# Mutating a minibinder against rubrerythrin

Target, rubrerythrin from Candidatus Methanofastidiosa (possibly one domain of the protein): MEKDEKVRIIETAIQAEKETLNTYIKSAIKVSNVVGKNMFLKLALDEIKHREILEKALKSQLEGGECIFPEIEKTEVTKIVPDVEKEIEKTSHLGQDDLAALMLAQKVEKNGIEYYKQCMKNSWDEEAKKMFSYLVKMEEEHYALIQTQIDYIEGTGYWLGIREFTLDD

Starting design, a 77-residue minibinder: MPLSPSERERERELRRVLRLAKRIFVALALPLVYAFEAEQAAAGISEPSEEAYDRLADAFDPVWDALMRGYDAFKRQ

Computed backbone of the complex, before any changes:
């Protein structure tokens, strides 16, 4: 694969992460409930981290040779076990835009999964494949979290509040 | 080679500090969102421009960068 094509693929991914970040910021603004705002701000942070991974890969590609991955972290989403009794104690009600914001975010995550799966299949070396595989996994975890939130809101009328995160991996 | 008990404890400590950094980020980002909302409302803007959202997003970068510099220094200890 030509160096210019590798650079273009990574730059497209960086732009996609920037647009996803903006979507989560808009969602955090549109959702009035602070539980929802915090969820979208946590997702925004993850997209900042994804962009940083891709920017390091871009720098390595421009300097020649192999993609350089930062240390890959597991997402906190996969470690979260909801406390059902604490979820019942939520104080917040749905705003008018809550489901719309979640559905938009889910569509963005689905598109990102599809894009990164193609990048993974068409990867030019094993390190690029590992990077895109990691990004697929992260976007799949975001998709699942958002779906869980949609299902919970539709069943109960309340945001799923996660009062505590696990302290362990 | 498996981690020793002290290496496992250090790894858990690093994860706890990183998790704290992530929570601090969200706690700092939330007032930035509220300030943005107040600024737009005071200006009579009900539909912020894409450029305004970009500026808010850009304000998150130095917050995370500062937290990661602190985490990276702690990790090197």
């Amino acid at each position: 694969m030509e160096k210019d094509e590798k650079v273009r693929i990574i730059e497209t991914a960086i732009q996609a992460e920037k647009e996803t970040l903006n979507t989560y910021i808009k969602s955090a603004i549109k959702v009035s409930n602070v539980v929802g705002k915090n969820m979208f701000l946590k997702l925004a942070l993850d997209e900042i981290k994804h962009r940083e991974i891709l920017e390091k890969a871009l720098k390595s590609q421009l300097e020649g040779g192999e993609c350089i991955f930062p240390e890959i972290e597991k997402t906190e989403v996969t470690k979260i076990v909801p406390d059902v009794e604490k979820e019942i104690e939520k104080t917040s009600h749905l705003g008018q835009d809550d489901l719309a914001a979640l559905m938009l975010a889910q569509k963005v995550e689905k598109n990102g999964i599809e894009y990164y799966k193609q990048c993974m299949k068409n990867s030019w070396d094993e390190e690029a494949k590992k990077m895109f595989s990691y990004l697929v996994k992260m976007e799949e975890e975001h998709y699942a979290l958002i779906q869980t939130q949609i299902d919970y809101i539709e069943g109960t009328g309340y945001w799923l509040g996660i009062r505590e995160f696990t302290l362990d991996d | 080679m498996p981690l020793s008990p002290s290496e496992r404890e250090r790894e858990r400590e690093l994860r706890r500090v990183l998790r704290l950094a992530k929570r601090i980020f969200v706690a700092l980002a939330l007032p930035l969102v509220y300030a943005f909302e107040a600024e737009q409302a005071a200006a009579g803007i009900s539909e912020p421009s894409e450029e305004a959202y970009d500026r808010l997003a850009d304000a998150f970068d130095p917050v995370w960068d500062a937290l990661m510099r602190g985490y990276d220094a702690f990790k090197r200890q």

The binder's two helices lie against a helical face of the target. There, the target's nonpolar L21, I25, I29, L41, L45 and I48 sit among charged residues, including K26, K37, K42, D46, K49, R51 and E52. Target loops at E73–E76 and T166–D168 border the site.

All structures and binding effects described here are computed, and none has been measured.

## Round 1: D61L and K75L

Problem: In helix 2, binder D61 forms a salt bridge with target R51, while binder K75 has no stable contact. Can I order D61L with K75L without worrying about losing binding?

Solution: No, predicted binding drops sharply, and the model cannot place the variant reliably. Leucine cannot pair with R51's charge, which may matter, but the two mutations' effects cannot be separated. The starting design stays.

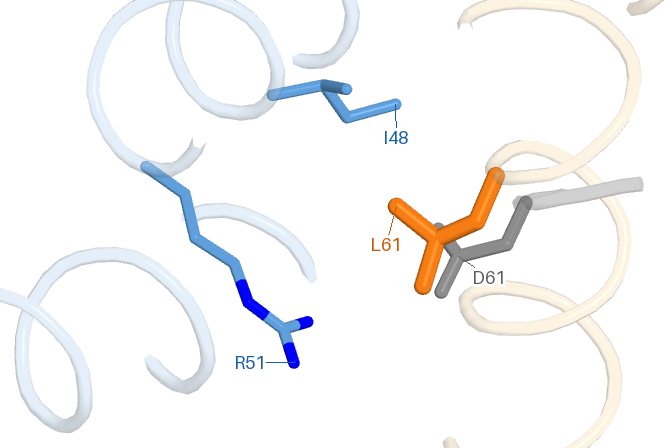
D61L near target I48 and R51, with the old side chain gray, the new one orange and target residues blue, as in all close-ups. Dashes in these pictures mark polar contacts in a single prediction; the text goes by what most predictions agree on, which may be fewer bonds.

## Round 2: F25Y and E50D

Problem: Binder F25, in helix 1, rests on target L45, and binder E50, in helix 2, pairs with target K26. How should the F25Y and E50D variant rank against the starting design?

Solution: Far below it in predicted binding, with no dependable pose. Tyrosine brings a polar hydroxyl to a greasy contact and aspartate shortens the acid's reach, though this round cannot say which matters. Neither is kept.

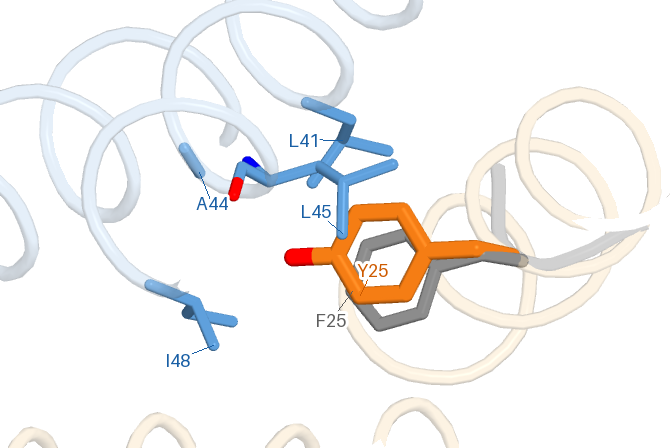
F25Y overlaid on the earlier pose, with target L41, A44, L45 and I48.

## Round 3: A29D and L56Y

Problem: Binder A29, in helix 1, touches target L41, and binder L56, in helix 2, touches target I25. Can you tell me whether binding gets worse or better with A29D and L56Y?

Solution: Much worse, the prediction says, and no clear binding arrangement emerges. A charge against leucine could be costly, as could a bulky ring against isoleucine. Both mutations are dropped.

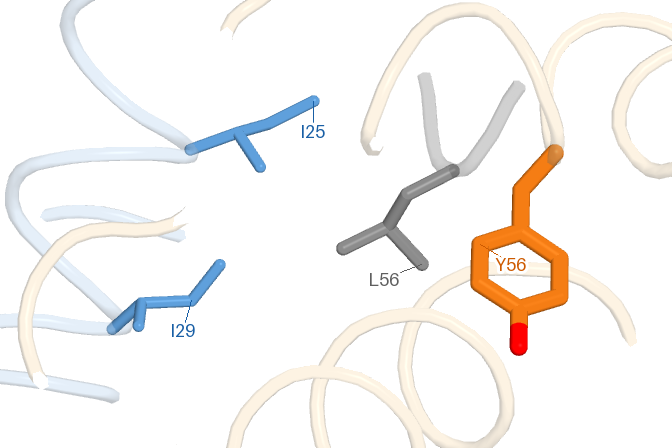
L56Y overlaid on the earlier pose, with target I25 and I29.

## Round 4: F36G and D65N

Problem: Binder F36, in helix 1, covers target I29, while binder D65, in helix 2, sits near the like charge of target E52. Is F36G with D65N an upgrade?

Solution: No, it is a large predicted downgrade, with an uncertain pose. Glycine removes the ring and tends to loosen helices, which may outweigh any relief from neutralizing D65. Neither effect is isolated, and the pair is discarded.

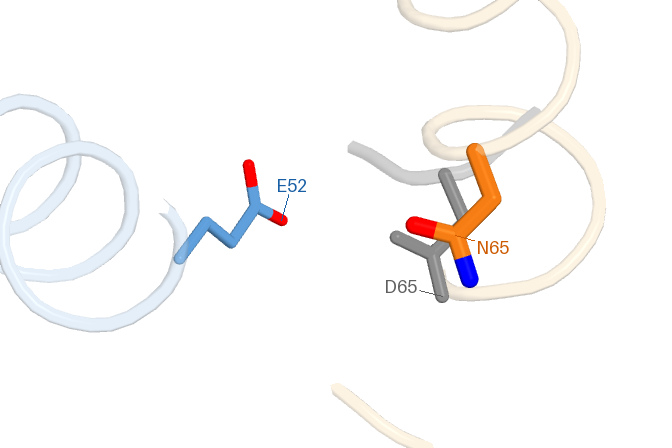
D65N overlaid on the earlier pose, with target E52.

## Round 5: E37Y

Problem: Binder E37, in helix 1, touches target I29 and forms a salt bridge with target K37. Would E37Y be a step backward?

Solution: Yes, modelled binding worsens greatly, and the variant finds no convincing placement. The charge pair is gone, but the trouble may well be fitting a large ring beside I29. E37 stays.

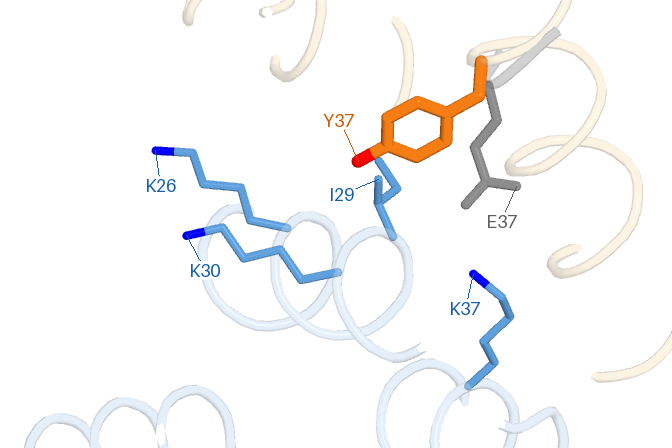
E37Y overlaid on the earlier pose, with target K26, I29, K30 and K37.

## Round 6: V33D

Problem: Binder V33, in helix 1, sits against target L41. Can I order V33D without putting binding at risk?

Solution: No, binding is expected to fall steeply, and the model settles on no trustworthy pose. Aspartate probably has to give up water to lie against this nonpolar patch, and gets little in return. V33 stays.

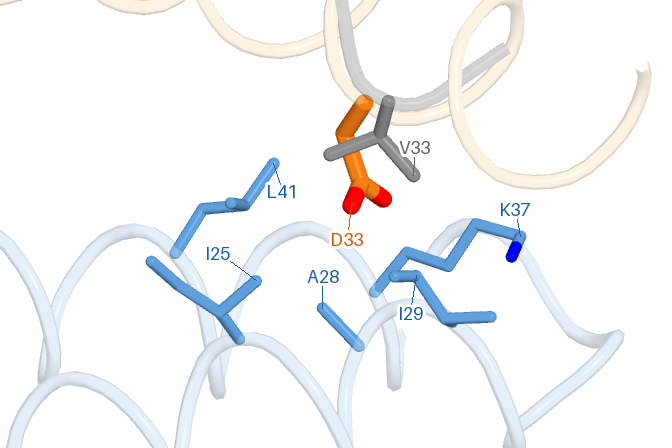
V33D overlaid on the earlier pose, with target I25, A28, I29, K37 and L41.

## Round 7: Y53I

Problem: Binder Y53, in helix 2, leans on target K26 and I29. Where should Y53I rank against the starting design?

Solution: Far above it in predicted binding. I53 nestles against target N22, I25 and K26. Elsewhere, binder R15 reaches target T75, and binder E37 loses touch with target I29. The smaller, branched side chain probably fits this surface better than the ring and lets the helix settle. Y53I is carried forward as the best design so far.

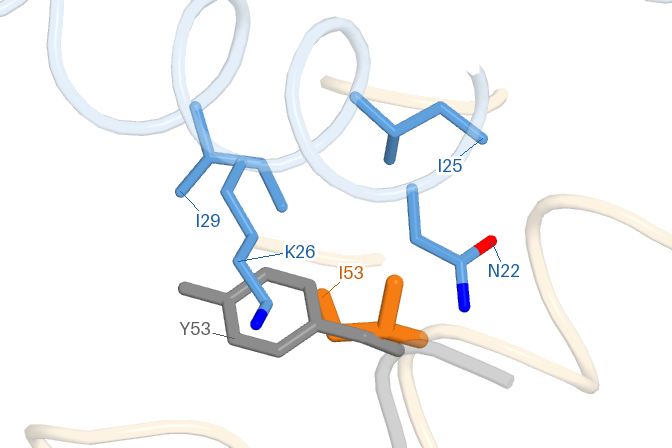
Y53I with target N22, I25, K26 and I29.

## Round 8: E11R and K22E

Problem: In helix 1, binder E11 only grazes target K74 and T75. Binder K22 lies on target L45, close to the like charge of target K49. Does binding get worse or better with E11R and K22E?

Solution: Better, according to the prediction. R11 forms a salt bridge with target E73. E22 forms one with target K49 and lies against K42 and L45, although it is now near the target's acidic D46. Binder L18 gains target E73 and T75, binder I24 gains target L167, and binder R15 leaves T75.

Improved charge matching is a plausible reason, but neither mutation can take the credit alone. Both join Y53I in the best design so far.

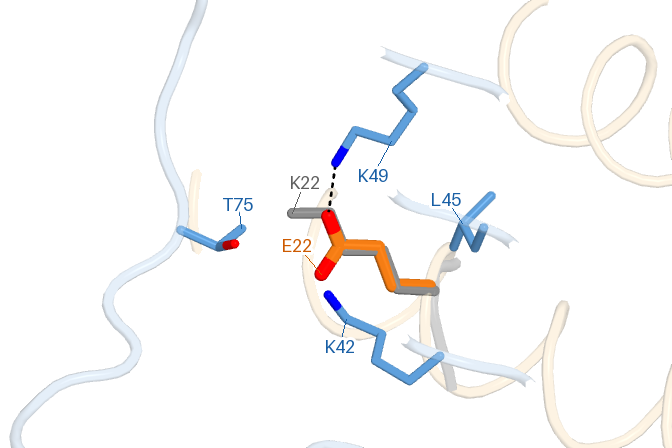
K22E with target K42, L45, K49 and T75.

## Round 9: I53Y

Problem: Binder I53 contacts target N22, I25 and K26. Is I53Y an upgrade on the best design so far?

Solution: No, it is a severe predicted downgrade, leaving no reliable pose. Even with the new charge pairs available, tyrosine fares badly, which supports the idea that this spot suits a compact side chain. I53 stays.

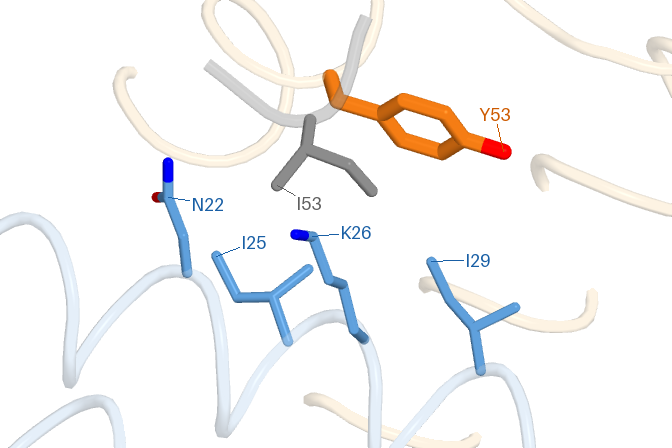
I53Y overlaid on the earlier pose, with target N22, I25, K26 and I29.

## Round 10: E50A

Problem: Binder E50 makes a salt bridge with target K26. Would E50A be a step backward?

Solution: No, in the prediction it is more like standing still. A50 has no lasting contact with the target, so the bridge seems dispensable, perhaps because water competes for both charges. With no gain, E50 stays.

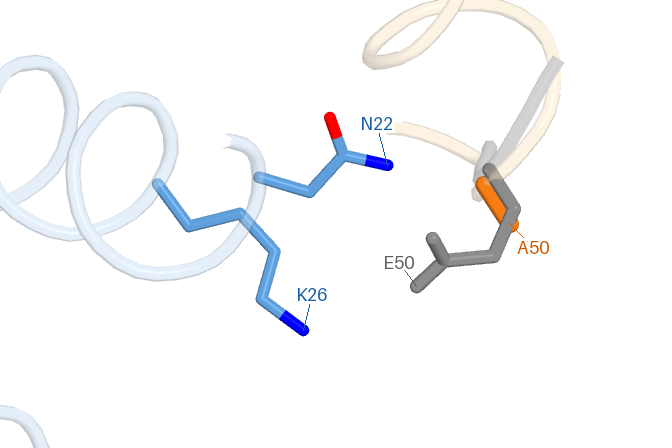
E50A with target N22 and K26.

## Round 11: R11Y

Problem: Binder R11 pairs with E73 in a target loop. Can I order R11Y without worrying about losing binding?

Solution: Yes, predicted binding holds steady. Y11 lies against target I72, E73 and E76 and hydrogen-bonds to E76. Binder R15 gains a hydrogen bond to target T78, while binder L18 loses E73 and T75. One set of loop contacts apparently substitutes for another. R11 stays.

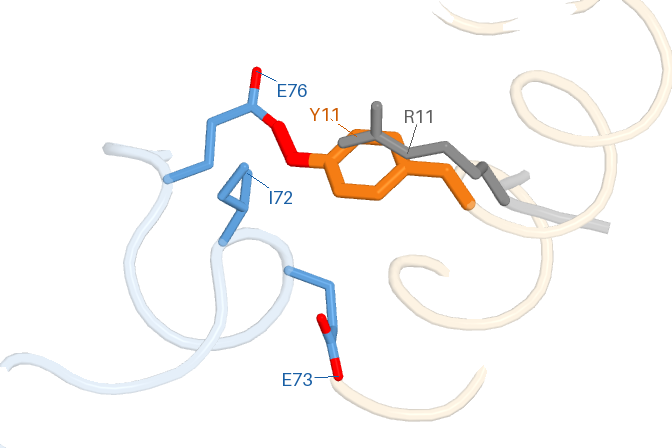
R11Y with target I72, E73 and E76.

## Round 12: F60Y

Problem: Binder F60, in helix 2, spans target I25, L41 and I48. How should F60Y rank against the best design so far?

Solution: About level in computed binding. Y60 keeps I25 and L41 but loses I48, and binder E22 slips off target K42. The ring probably preserves enough of the packing to make the hydroxyl tolerable. F60 stays.

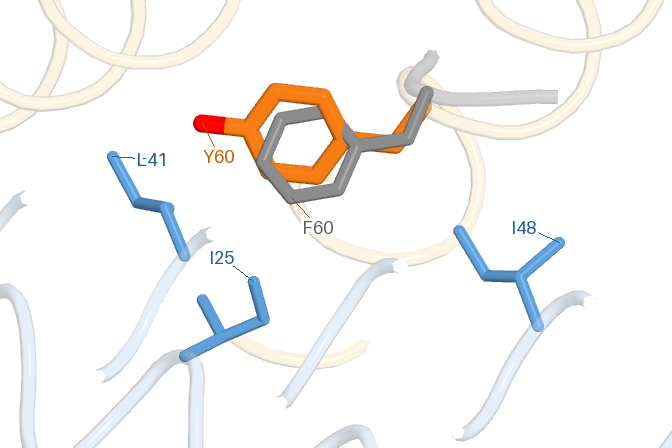
F60Y with target I25, L41 and I48.

## Round 13: L18M

Problem: Binder L18, in helix 1, rests on target E73 and T75. Can you tell me whether L18M makes binding worse or better?

Solution: Most likely neither, by the prediction. M18 keeps only T75. Binder R23 gains a salt bridge with target E164, and binder I24 loses target L167. These small exchanges at the rim may cancel out. L18 stays.

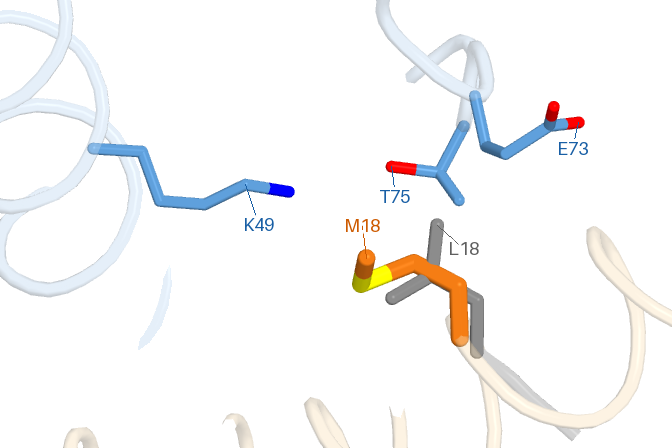
L18M with target K49, E73 and T75.

## Round 14: D65I

Problem: Binder D65 sits near target E52, and both are negative. Is D65I an upgrade?

Solution: No, more of a predicted sidegrade. I65 removes the like-charge pairing but makes no consistent contact, suggesting that the repulsion is mild. This also hints that F36G is the costlier mutation in round 4, although asparagine is never tested alone. D65 stays.

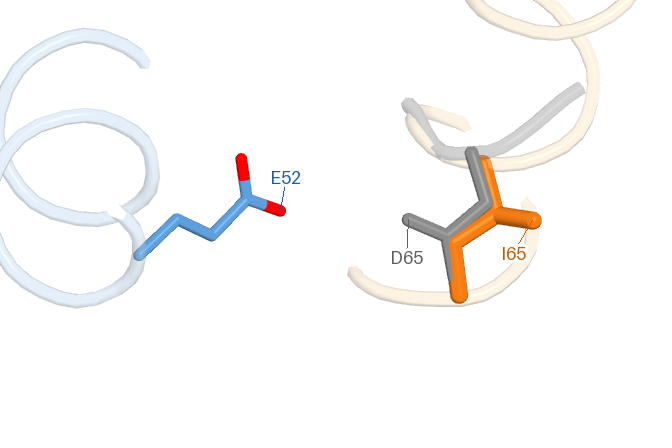
D65I with target E52.

## Round 15: V33R

Problem: Binder V33 still lies against target L41. Would V33R be a step backward?

Solution: Yes, a large one in modelled binding, and the variant cannot be positioned with confidence. Arginine is long and would bring a positive charge near target K37. Since aspartate also fares badly, the position probably needs a small nonpolar side chain. V33 stays.

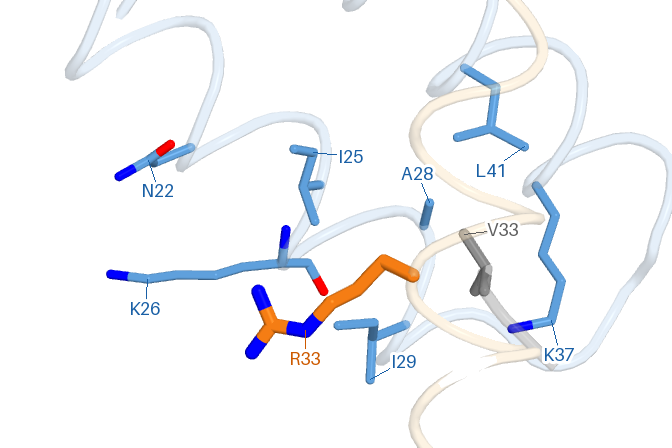
V33R overlaid on the earlier pose, with target residues including I25, I29, K37 and L41.

## Round 16: R15F

Problem: Binder R15, in helix 1, just brushes target E73 and K74. Can I order R15F without giving up binding?

Solution: Yes, binding is expected to stay about the same. F15 meets target E76, but binder L18 loses target E73 and T75. Binder R23 also loses its hydrogen bond to the backbone of target T166, and binder R19 nears the like charge of target K49. The loop contacts again appear interchangeable. R15 stays.

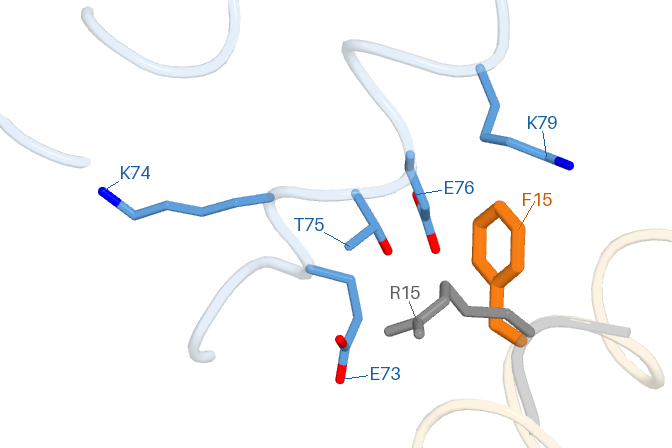
R15F with target E73, K74, T75, E76 and K79.

## Round 17: F25Y

Problem: Binder F25 presses against target L45. How should F25Y alone rank against the best design so far?

Solution: Below it in predicted binding. Y25 still touches L45, but binder I53 loses target I25 and binder F60 loses target I48. The hydroxyl may be awkward in this nonpolar region and nudge helix 2 out of place. That could contribute to the result in round 2, on a different background. F25 stays.

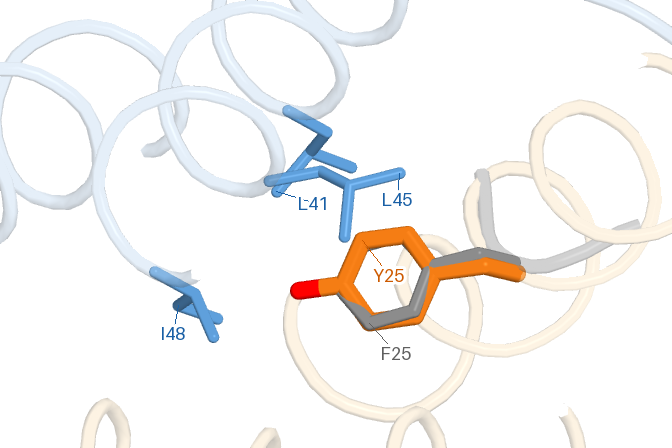
F25Y with target L41, L45 and I48.

## Round 18: E37D

Problem: Binder E37 forms a salt bridge with target K37. Does binding get worse or better with E37D?

Solution: Neither, as far as the prediction shows. The shorter D37 loses the bridge and only skims target I29. The bridge therefore looks optional, making bulk the likelier problem with tyrosine in round 5. E37 stays.

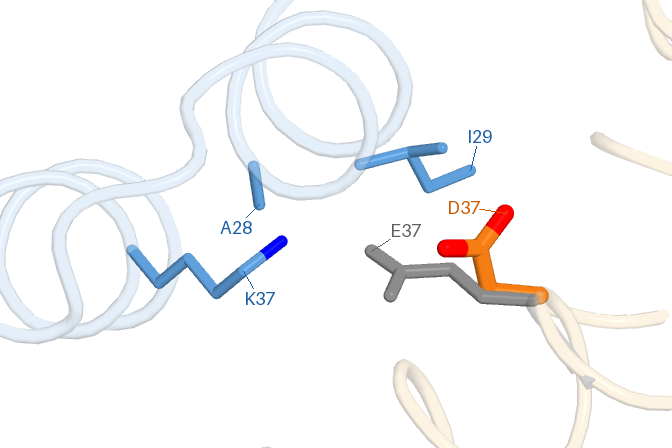
E37D with target A28, I29 and K37.

## The final design

The best design overall comes from round 8 and carries E11R, K22E and Y53I. Its predicted binding is far better than the starting design's, and its interface is modelled with confidence.

Final sequence: MPLSPSERERRRELRRVLRLAERIFVALALPLVYAFEAEQAAAGISEPSEEAIDRLADAFDPVWDALMRGYDAFKRQ

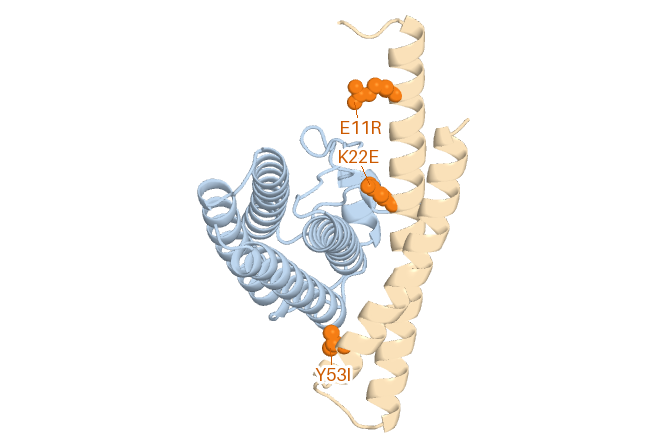
The final complex, with the target pale blue, the binder pale orange and side chains that differ from the start as orange spheres.

## What this target wants from a binder

The predictions favor close nonpolar packing over the target's I25, I29, L41, L45 and I48. The clearest preference is for compact isoleucine over tyrosine at binder position 53. They also favor valine at binder position 33 and phenylalanine at 25, while 60 accepts phenylalanine or tyrosine. Binder V26, A29, L30, F36, L56 and W64 complete this surface, though none is tested alone.

Around that core, the predictions favor E22 facing target K49 and R11 facing target E73, introduced as a pair, although tyrosine serves equally well at 11. Binder positions 15, 18, 50 and 65 tolerate the single substitutions tried, and the salt bridges from binder E37 and E50 seem dispensable.

The changes to avoid, by these predictions, are a charge of either sign at binder position 33 and tyrosine at 25, 37 or 53. D61L, A29D, L56Y and F36G also warrant caution, though each appears only in a double mutant.